# Tuning a nanobody against a HicA family toxin

The target is a type II toxin-antitoxin system HicA family toxin from Rhodocyclales: MSNKAKQVARLRSLPADFTWDEATRLLKLCGFEQLKSKGGSGRKFRHGSGVKFFAHEPHPEPILKKYALEDLIEALQNAGEIE

The starting binder is a 126-residue nanobody: QVQLQESGGGLVQAGGSLRLSCAASGNISSFRRVGWYRQAPGKERELVASISSLGFIDYADSVKGRFTISRDNAKNTVYLQMNSLKPEDTAVYYCAAIPRENLGVDYYNPGNLDYWGQGTQVTVSS

Predicted starting complex, target first:
Amino acid sequence: MSNKAKQVARLRSLPADFTWDEATRLLKLCGFEQLKSKGGSGRKFRHGSGVKFFAHEPHPEPILKKYALEDLIEALQNAGEIE
Amino acid sequence: QVQLQESGGGLVQAGGSLRLSCAASGNISSFRRVGWYRQAPGKERELVASISSLGFIDYADSVKGRFTISRDNAKNTVYLQMNSLKPEDTAVYYCAAIPRENLGVDYYNPGNLDYWGQGTQVTVSS
């Protein structure tokens, strides 16, 4: 199982400890690039297909909430990077 | 302008069932998520159930196993089937939606949503 496939399986389980670093690494593995931020905690990503992903970088804990994981899965699916 | 209209509320005895409907003025596939929220007298509005365009579903713990959310794209409608109703379920029930382009919305917090129906009253008598 590829490194990407292992991380997707972890994401799909909607774990309570999925980190910002895990999310950004997975986005990069899936062909998303991070766009320039305009300040604040908002972070934008774009796939070559035109699909976008947005999330607030979590603080003080680097853990993403469930709704952000759901949004991440949707972005990856819409980009055709996962089933 | 997006408009949502709830229907199906009413008076029912404890243990009974009701089915709420949320009809959208536009195509419901243009929403990334549609949810049901409720507000009992003197309480804050709270999430009851939510469904995404990709089938992610959440329920409040208090309704798990009793309520079922579903969507019917052909009828442009989201439903809330409410079984085994309790007096504690008495509230105004609101439909709310998140448009496709609105990313990063924490739907557990009603204050983050901008698109609401007018509400339908559900009253459960003991």

Residues are numbered sequentially along each chain, without an antibody numbering scheme. Every structure and binding effect here is computed, not measured.

The site combines a target strand, Lys52 to Phe54, with a helical surface bearing Tyr67 and the acidic Glu70, Asp71 and Glu74. The nanobody meets the acids with Arg32 and Arg33 of CDR1. Its CDR2 supplies the nonpolar Leu54 and Phe56, while CDR3 places Leu103 against the strand and Asp106 and Tyr107 against target Tyr67. This design is the initial running best.

## Leu103→Tyr and Asp106→Ile

With Leu103→Tyr and Asp106→Ile, the nanobody is predicted to bind far worse. Leu103 normally rests on target Lys52, Phe53 and Phe54, and Asp106 forms a salt bridge with target Lys65. The candidate has no reliable pose. Tyrosine may crowd the strand, and isoleucine cannot pair with a charge.

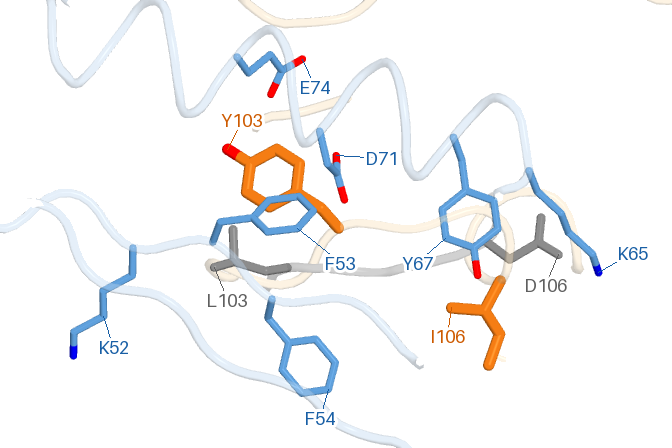
Leu103→Tyr and Asp106→Ile overlaid on the earlier pose near target Lys52 to Phe54, Lys65 and Tyr67, with old side chains gray, new ones orange and target residues blue. Throughout, dashed lines are the polar contacts of just the one model drawn; the text follows the consensus of the predictions, so the two can differ.

## Asp106→Glu and Tyr108→Arg

The Asp106→Glu, Tyr108→Arg candidate is predicted to lower affinity. Glu106 stays against target Tyr67 but loses the Lys65 salt bridge. Tyr108 only grazed target Lys66, and arginine finds no steady partner. Binder Leu103 also slips off target Lys52 and Phe53, suggesting a wider disturbance of CDR3.

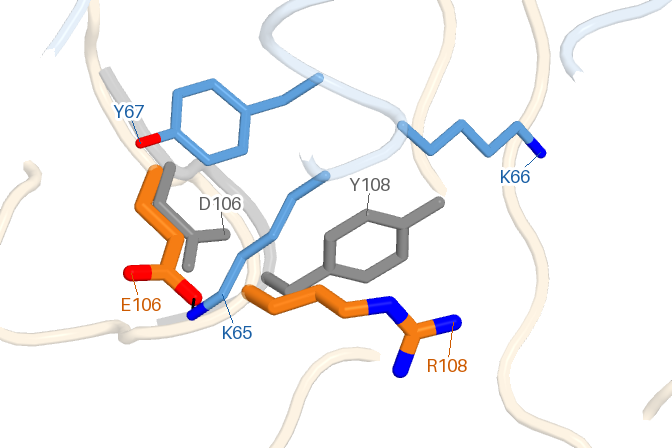
Asp106→Glu and Tyr108→Arg with target Lys65, Lys66 and Tyr67.

## Arg32→Lys and Tyr107→His

Against the running best, Arg32→Lys with Tyr107→His gives a looser predicted hold. Arginine's broad charged tip bridges target Asp71 and Glu74, whereas lysine pairs only with Asp71. Tyr107 lay against target Tyr67 and hydrogen-bonded to Glu70; the shorter histidine merely brushes Tyr67. Binder Leu103 again leaves target Lys52 and Phe53.

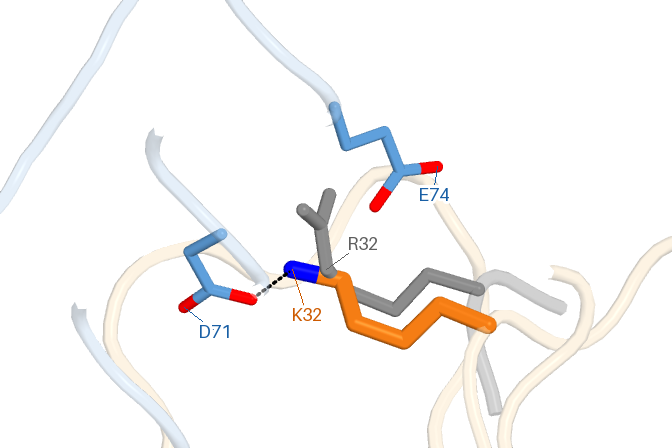
Arg32→Lys beside target Asp71 and Glu74.

## Asp106→Met and Tyr107→Ser

For Asp106→Met with Tyr107→Ser, computed affinity drops sharply. No dependable pose emerges. Methionine lacks the charge that paired with target Lys65, and serine lacks the ring that met target Tyr67, so this stretch of CDR3 plausibly loses both kinds of grip.

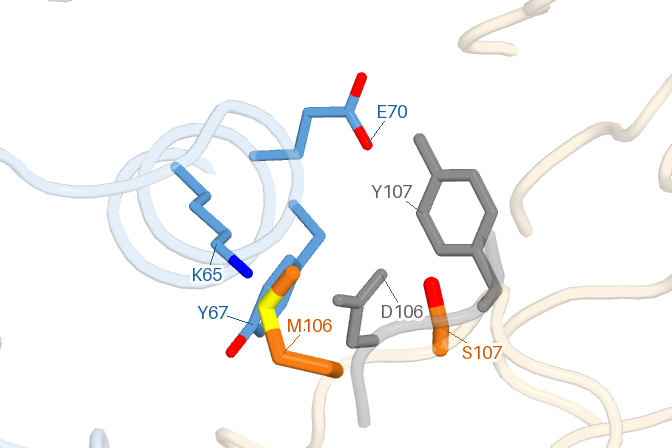
Asp106→Met and Tyr107→Ser overlaid on the earlier pose, with target Lys65, Tyr67 and Glu70.

## Leu54→Pro and Asp106→Leu

The Leu54→Pro, Asp106→Leu candidate is modelled as binding much worse. Its placement is uncertain. Binder Leu54 had leaned on target Glu74; proline is shorter, lacks a backbone NH and may distort CDR2. Leucine at 106 also forfeits the charge facing target Lys65.

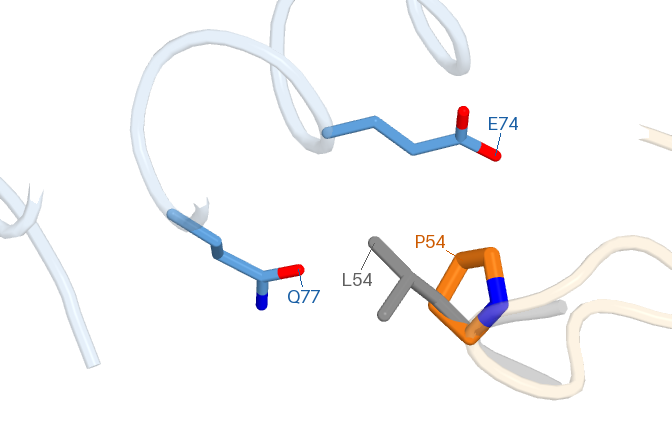
Leu54→Pro overlaid on the earlier pose near target Glu74 and Gln77.

## Arg33→His and Asp106→Glu

Arg33→His with Asp106→Glu is expected to weaken affinity. Here Glu106 keeps both the salt bridge to target Lys65 and the contact with Tyr67, and binder Ile57 gains a backbone hydrogen bond to target Lys66. However, the short, mostly neutral His33 loses arginine's salt bridge to target Glu70, the likelier cost.

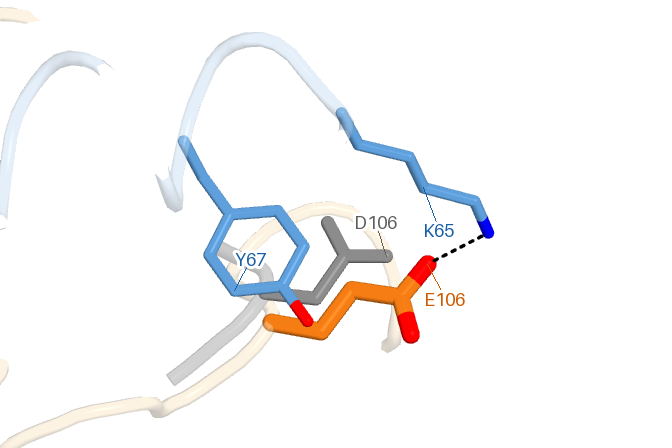
Asp106→Glu beside target Lys65 and Tyr67.

## Arg32→Gly and Val105→Arg

With Arg32→Gly and Val105→Arg, the predicted hold is far looser. Glycine removes the side chain that bridged target Asp71 and Glu74, while a long cation replaces a valine that only skimmed target Tyr67 and Asp71. Without a trustworthy pose, the two effects cannot be separated.

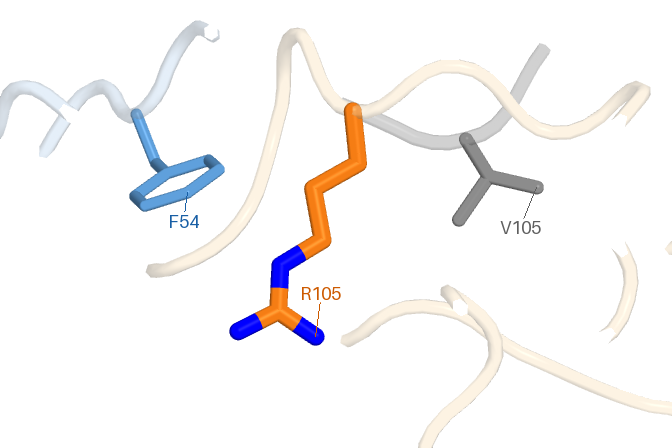
Val105→Arg with target Phe54.

## Leu54→Ser and Phe56→Val

Predicted affinity goes down for Leu54→Ser with Phe56→Val. Binder Leu54 covered target Glu74, and Phe56 lay across target Glu70 and Ile73. The pose is uncertain, but both replacements are smaller and probably bury less of the helix. Even charged residues such as glutamate offer carbon stems for nonpolar contact.

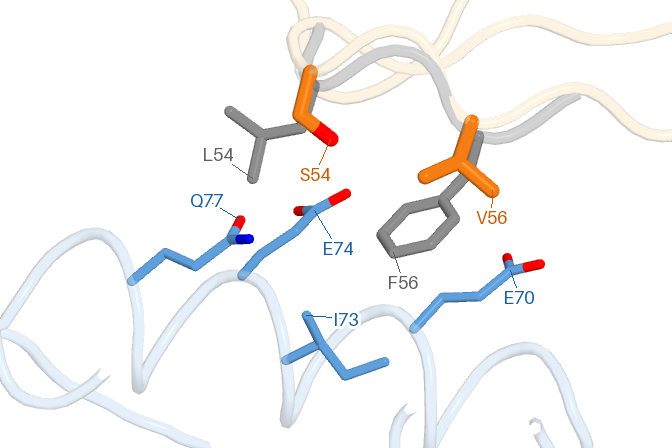
Phe56→Val and Leu54→Ser overlaid on the earlier pose, with target Glu70, Ile73, Glu74 and Gln77.

## Phe56→Tyr and Asp106→Glu

The Phe56→Tyr, Asp106→Glu candidate is predicted to bind far worse. Both changes look conservative, yet no convincing pose results. The added hydroxyl may sit badly near target Glu70 and Ile73, though Glu106 has also accompanied both earlier losses in which it appeared.

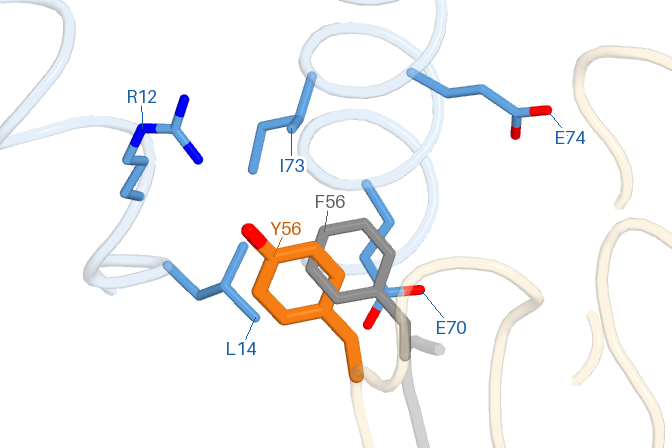
Phe56→Tyr among target Arg12, Leu14, Glu70, Ile73 and Glu74.

## Ser52→Arg and Pro99→Ser

Ser52→Arg with Pro99→Ser is computed to reduce affinity greatly. Neither original residue touches the target steadily, and the candidate cannot be placed with confidence, so contacts do not explain the result. Crowding by arginine or an altered CDR3 shape are possibilities.

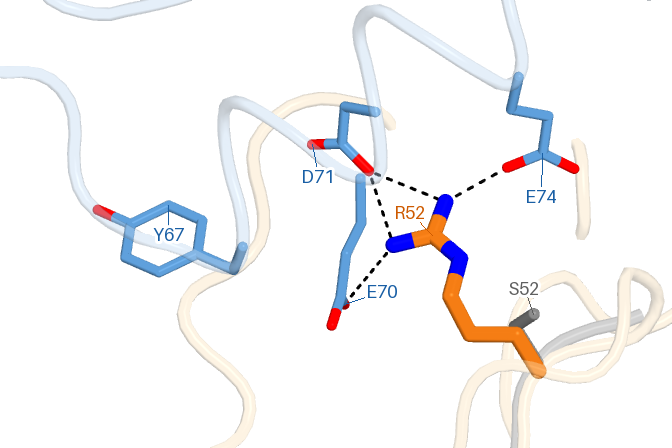
Ser52→Arg with target Tyr67, Glu70, Asp71 and Glu74.

## Phe56→His and Asp106→Asn

Beside the running best, Phe56→His with Asp106→Asn has a much looser modelled hold. The pose is unresolved. Histidine offers target Ile73 a smaller, more polar ring, and asparagine keeps aspartate's shape without the charge for target Lys65. Either could matter.

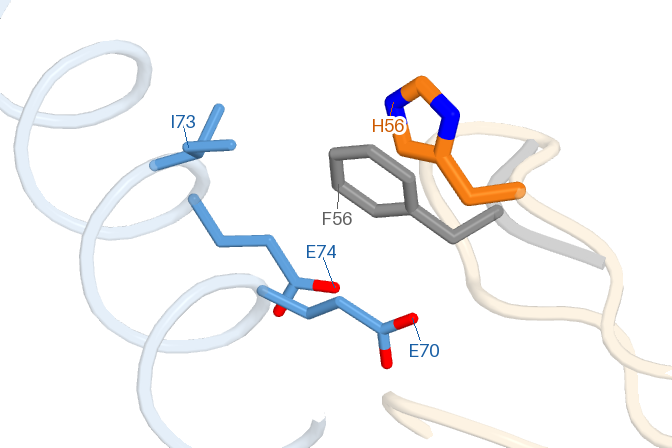
Phe56→His overlaid on the earlier pose near target Glu70, Ile73 and Glu74.

## Pro99→Leu and Val105→Arg

For Pro99→Leu with Val105→Arg, predicted affinity goes up. Leu99 has no steady target contact, and Arg105, like valine, only skims target Tyr67 and Asp71. Binder Leu103 gains contact with target Asp71 but loses its packing against Lys52 and Phe54, and binder Tyr107 loses its hydrogen bond to target Glu70.

These contacts do not explain the gain, which may involve loop shape or added positive charge near the acidic helix. Arg105 is evidently tolerable, so its earlier poor showing may reflect its partner, Gly32. Both changes enter the running best.

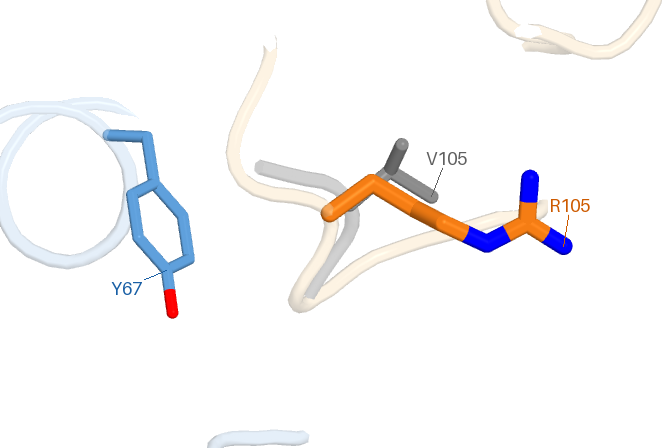
Val105→Arg beside target Tyr67.

## Arg32→Ser and Tyr108→Gln

With Arg32→Ser and Tyr108→Gln, the nanobody is predicted to bind better. Ser32 gives up the salt bridges to target Asp71 and Glu74 and just brushes Glu74. Position 108 has no steady target contact before or after.

The pose shifts, however. Binder Arg33 gains a salt bridge to target Asp71, Ser53 hydrogen-bonds to target Glu74, and Arg100 to target Asn78. Meanwhile, binder Phe56 leaves target Leu14 and Ile73, and Asp58 leaves target Lys66. The new polar contacts plausibly outweigh the losses, though neither change can be credited alone. Both are carried forward.

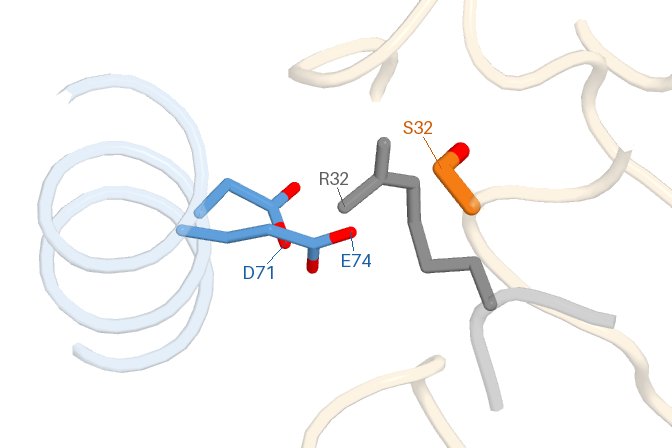
Arg32→Ser beside target Asp71 and Glu74.

## Gly104→Lys and Tyr107→Phe

The Gly104→Lys, Tyr107→Phe candidate is predicted to lower affinity severely. It has no reliable pose. Gly104 had hydrogen-bonded through its backbone to target Asp71, a close approach that may leave little room for a side chain. Phenylalanine keeps the ring that met target Tyr67, making lysine the stronger suspect.

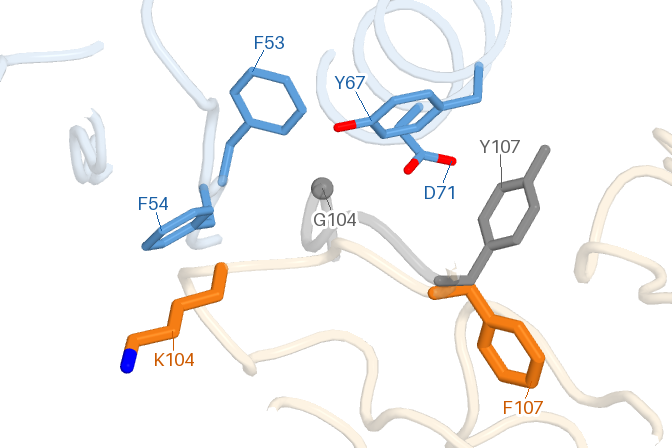
Gly104→Lys and Tyr107→Phe overlaid on the earlier pose, with target Phe53, Phe54, Tyr67 and Asp71.

## Leu103→Asn and Tyr107→Trp

Leu103→Asn with Tyr107→Trp leaves the predicted hold far looser. In the running best, Leu103 nestles among target Phe53, Asp71, Glu74 and Ala75, and its backbone hydrogen-bonds to that of target Phe54. The new pose is uncertain. Polar asparagine probably suits this niche poorly, and tryptophan may be too bulky beside target Tyr67.

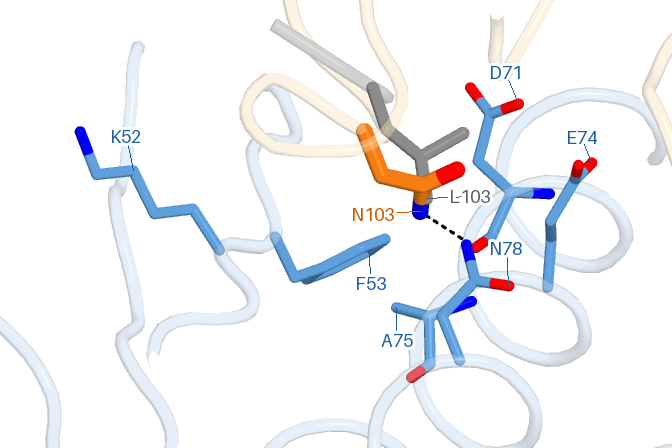
Leu103→Asn among target Lys52, Phe53, Asp71, Glu74, Ala75 and Asn78.

## Ser32→Trp and Arg105→Lys

Computed affinity rises for Ser32→Trp with Arg105→Lys. Where serine barely reached target Glu74, tryptophan lies against Asp71 and Glu74 and hydrogen-bonds to Glu74. Lys105 preserves the contact that arginine now makes with target Phe54.

Target Glu74 also gains hydrogen bonds from binder Ser52 and the backbones of Ser53 and Leu54. Binder Arg33 loses its salt bridges to target Glu70 and Asp71, and Leu103 leaves Asp71. Enclosing Glu74 with hydrogen-bond donors seems to repay those losses, although tryptophan is not tested alone. This candidate becomes the running best.

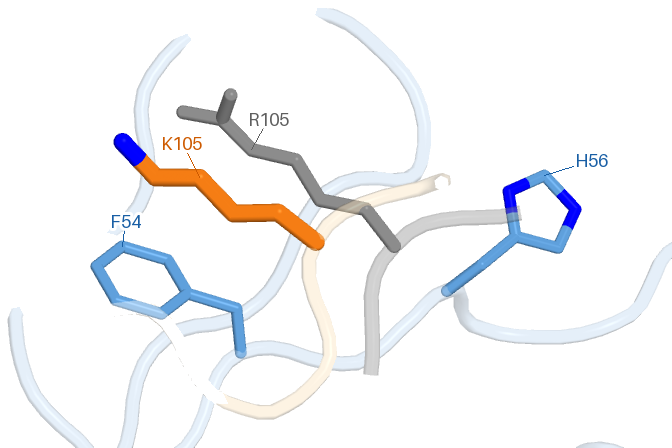
Arg105→Lys beside target Phe54 and His56.

## Trp32→His and Gly104→Phe

The Trp32→His, Gly104→Phe candidate is modelled as binding far worse. His32 still touches target Glu74 but hydrogen-bonds to Asp71 instead. Phe104 reaches target Trp20, Ala55, Leu64, Ala68, Asp71 and Leu72, where glycine made only glancing contacts.

The pose shifts, restoring the salt bridge from binder Arg33 to target Glu70, among other gains. Yet target Glu74 loses its backbone hydrogen bonds from binder Ser53 and Leu54 and its contact with Leu103. The added nonpolar contact apparently cannot compensate for loosening the grip on Glu74.

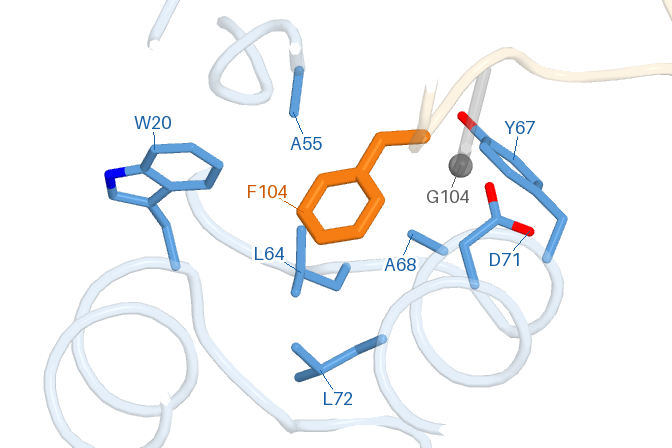
Gly104→Phe with the old binder overlaid on the new pose, among target Trp20, Ala55, Leu64, Tyr67, Ala68, Asp71 and Leu72.

## Arg33→Gln and Glu101→Arg

Arg33→Gln with Glu101→Arg is expected to weaken affinity greatly. Arg33 now only grazes target Asp71, and Glu101 grazes target Lys52 and Phe54. With no dependable pose, contacts explain little. Longer-range electrostatics may matter, since one change removes a cation near an acid and the other adds one near a lysine.

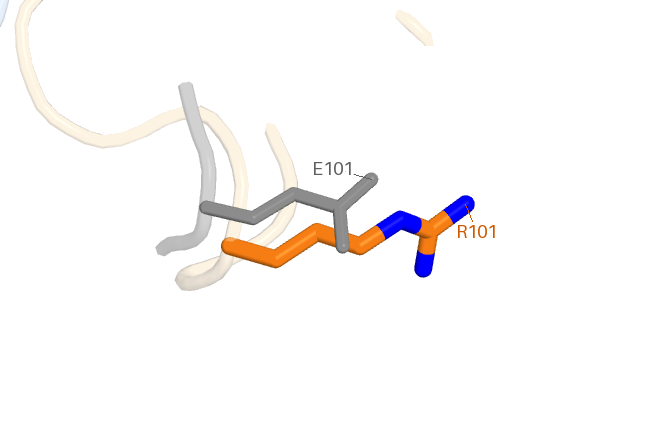
Glu101→Arg overlaid on the earlier pose, with no target residue close enough to draw.

## The final design

The best design overall carries Arg32→Trp, Pro99→Leu, Val105→Lys and Tyr108→Gln relative to the start. It is predicted to bind far better than the starting nanobody, with a confidently modelled interface.

Its sequence is: QVQLQESGGGLVQAGGSLRLSCAASGNISSFWRVGWYRQAPGKERELVASISSLGFIDYADSVKGRFTISRDNAKNTVYLQMNSLKPEDTAVYYCAAILRENLGKDYQNPGNLDYWGQGTQVTVSS

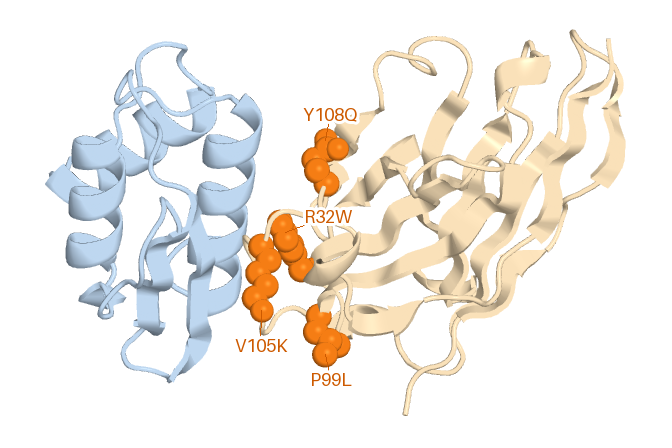
The final complex, with the target pale blue, the binder pale orange and side chains that differ from the start as orange spheres.

## What this target wants from a binder

The predictions favor surrounding target Glu74 with hydrogen-bond donors and nonpolar cover. Binder Trp32 supplies both, helped by Ser52, Ser53 and the backbone of Leu54. Along the same helix, binder Leu54 covers target Glu74 and Gln77, Phe56 covers Glu70 and Ile73, and Arg100 hydrogen-bonds to Asn78. An acidic surface need not be met with salt bridges.

Between helix and strand, the models favor a medium-sized nonpolar residue at binder position 103. Leucine there contacts target Phe53, Glu74, Ala75 and Asn78 and pairs its backbone with Phe54. At binder position 105, the long side chain of lysine or arginine can lie against target Phe54.

The predictions argue against bulk at binder Gly104, a polar or aromatic replacement for Leu103, and smaller or more polar residues at Leu54 and Phe56. They also favor keeping binder Arg33, Asp106 and Tyr107: none is a main contact in the final pose, but every candidate that changes one fares worse. Because all changes come in pairs, these preferences remain inferences.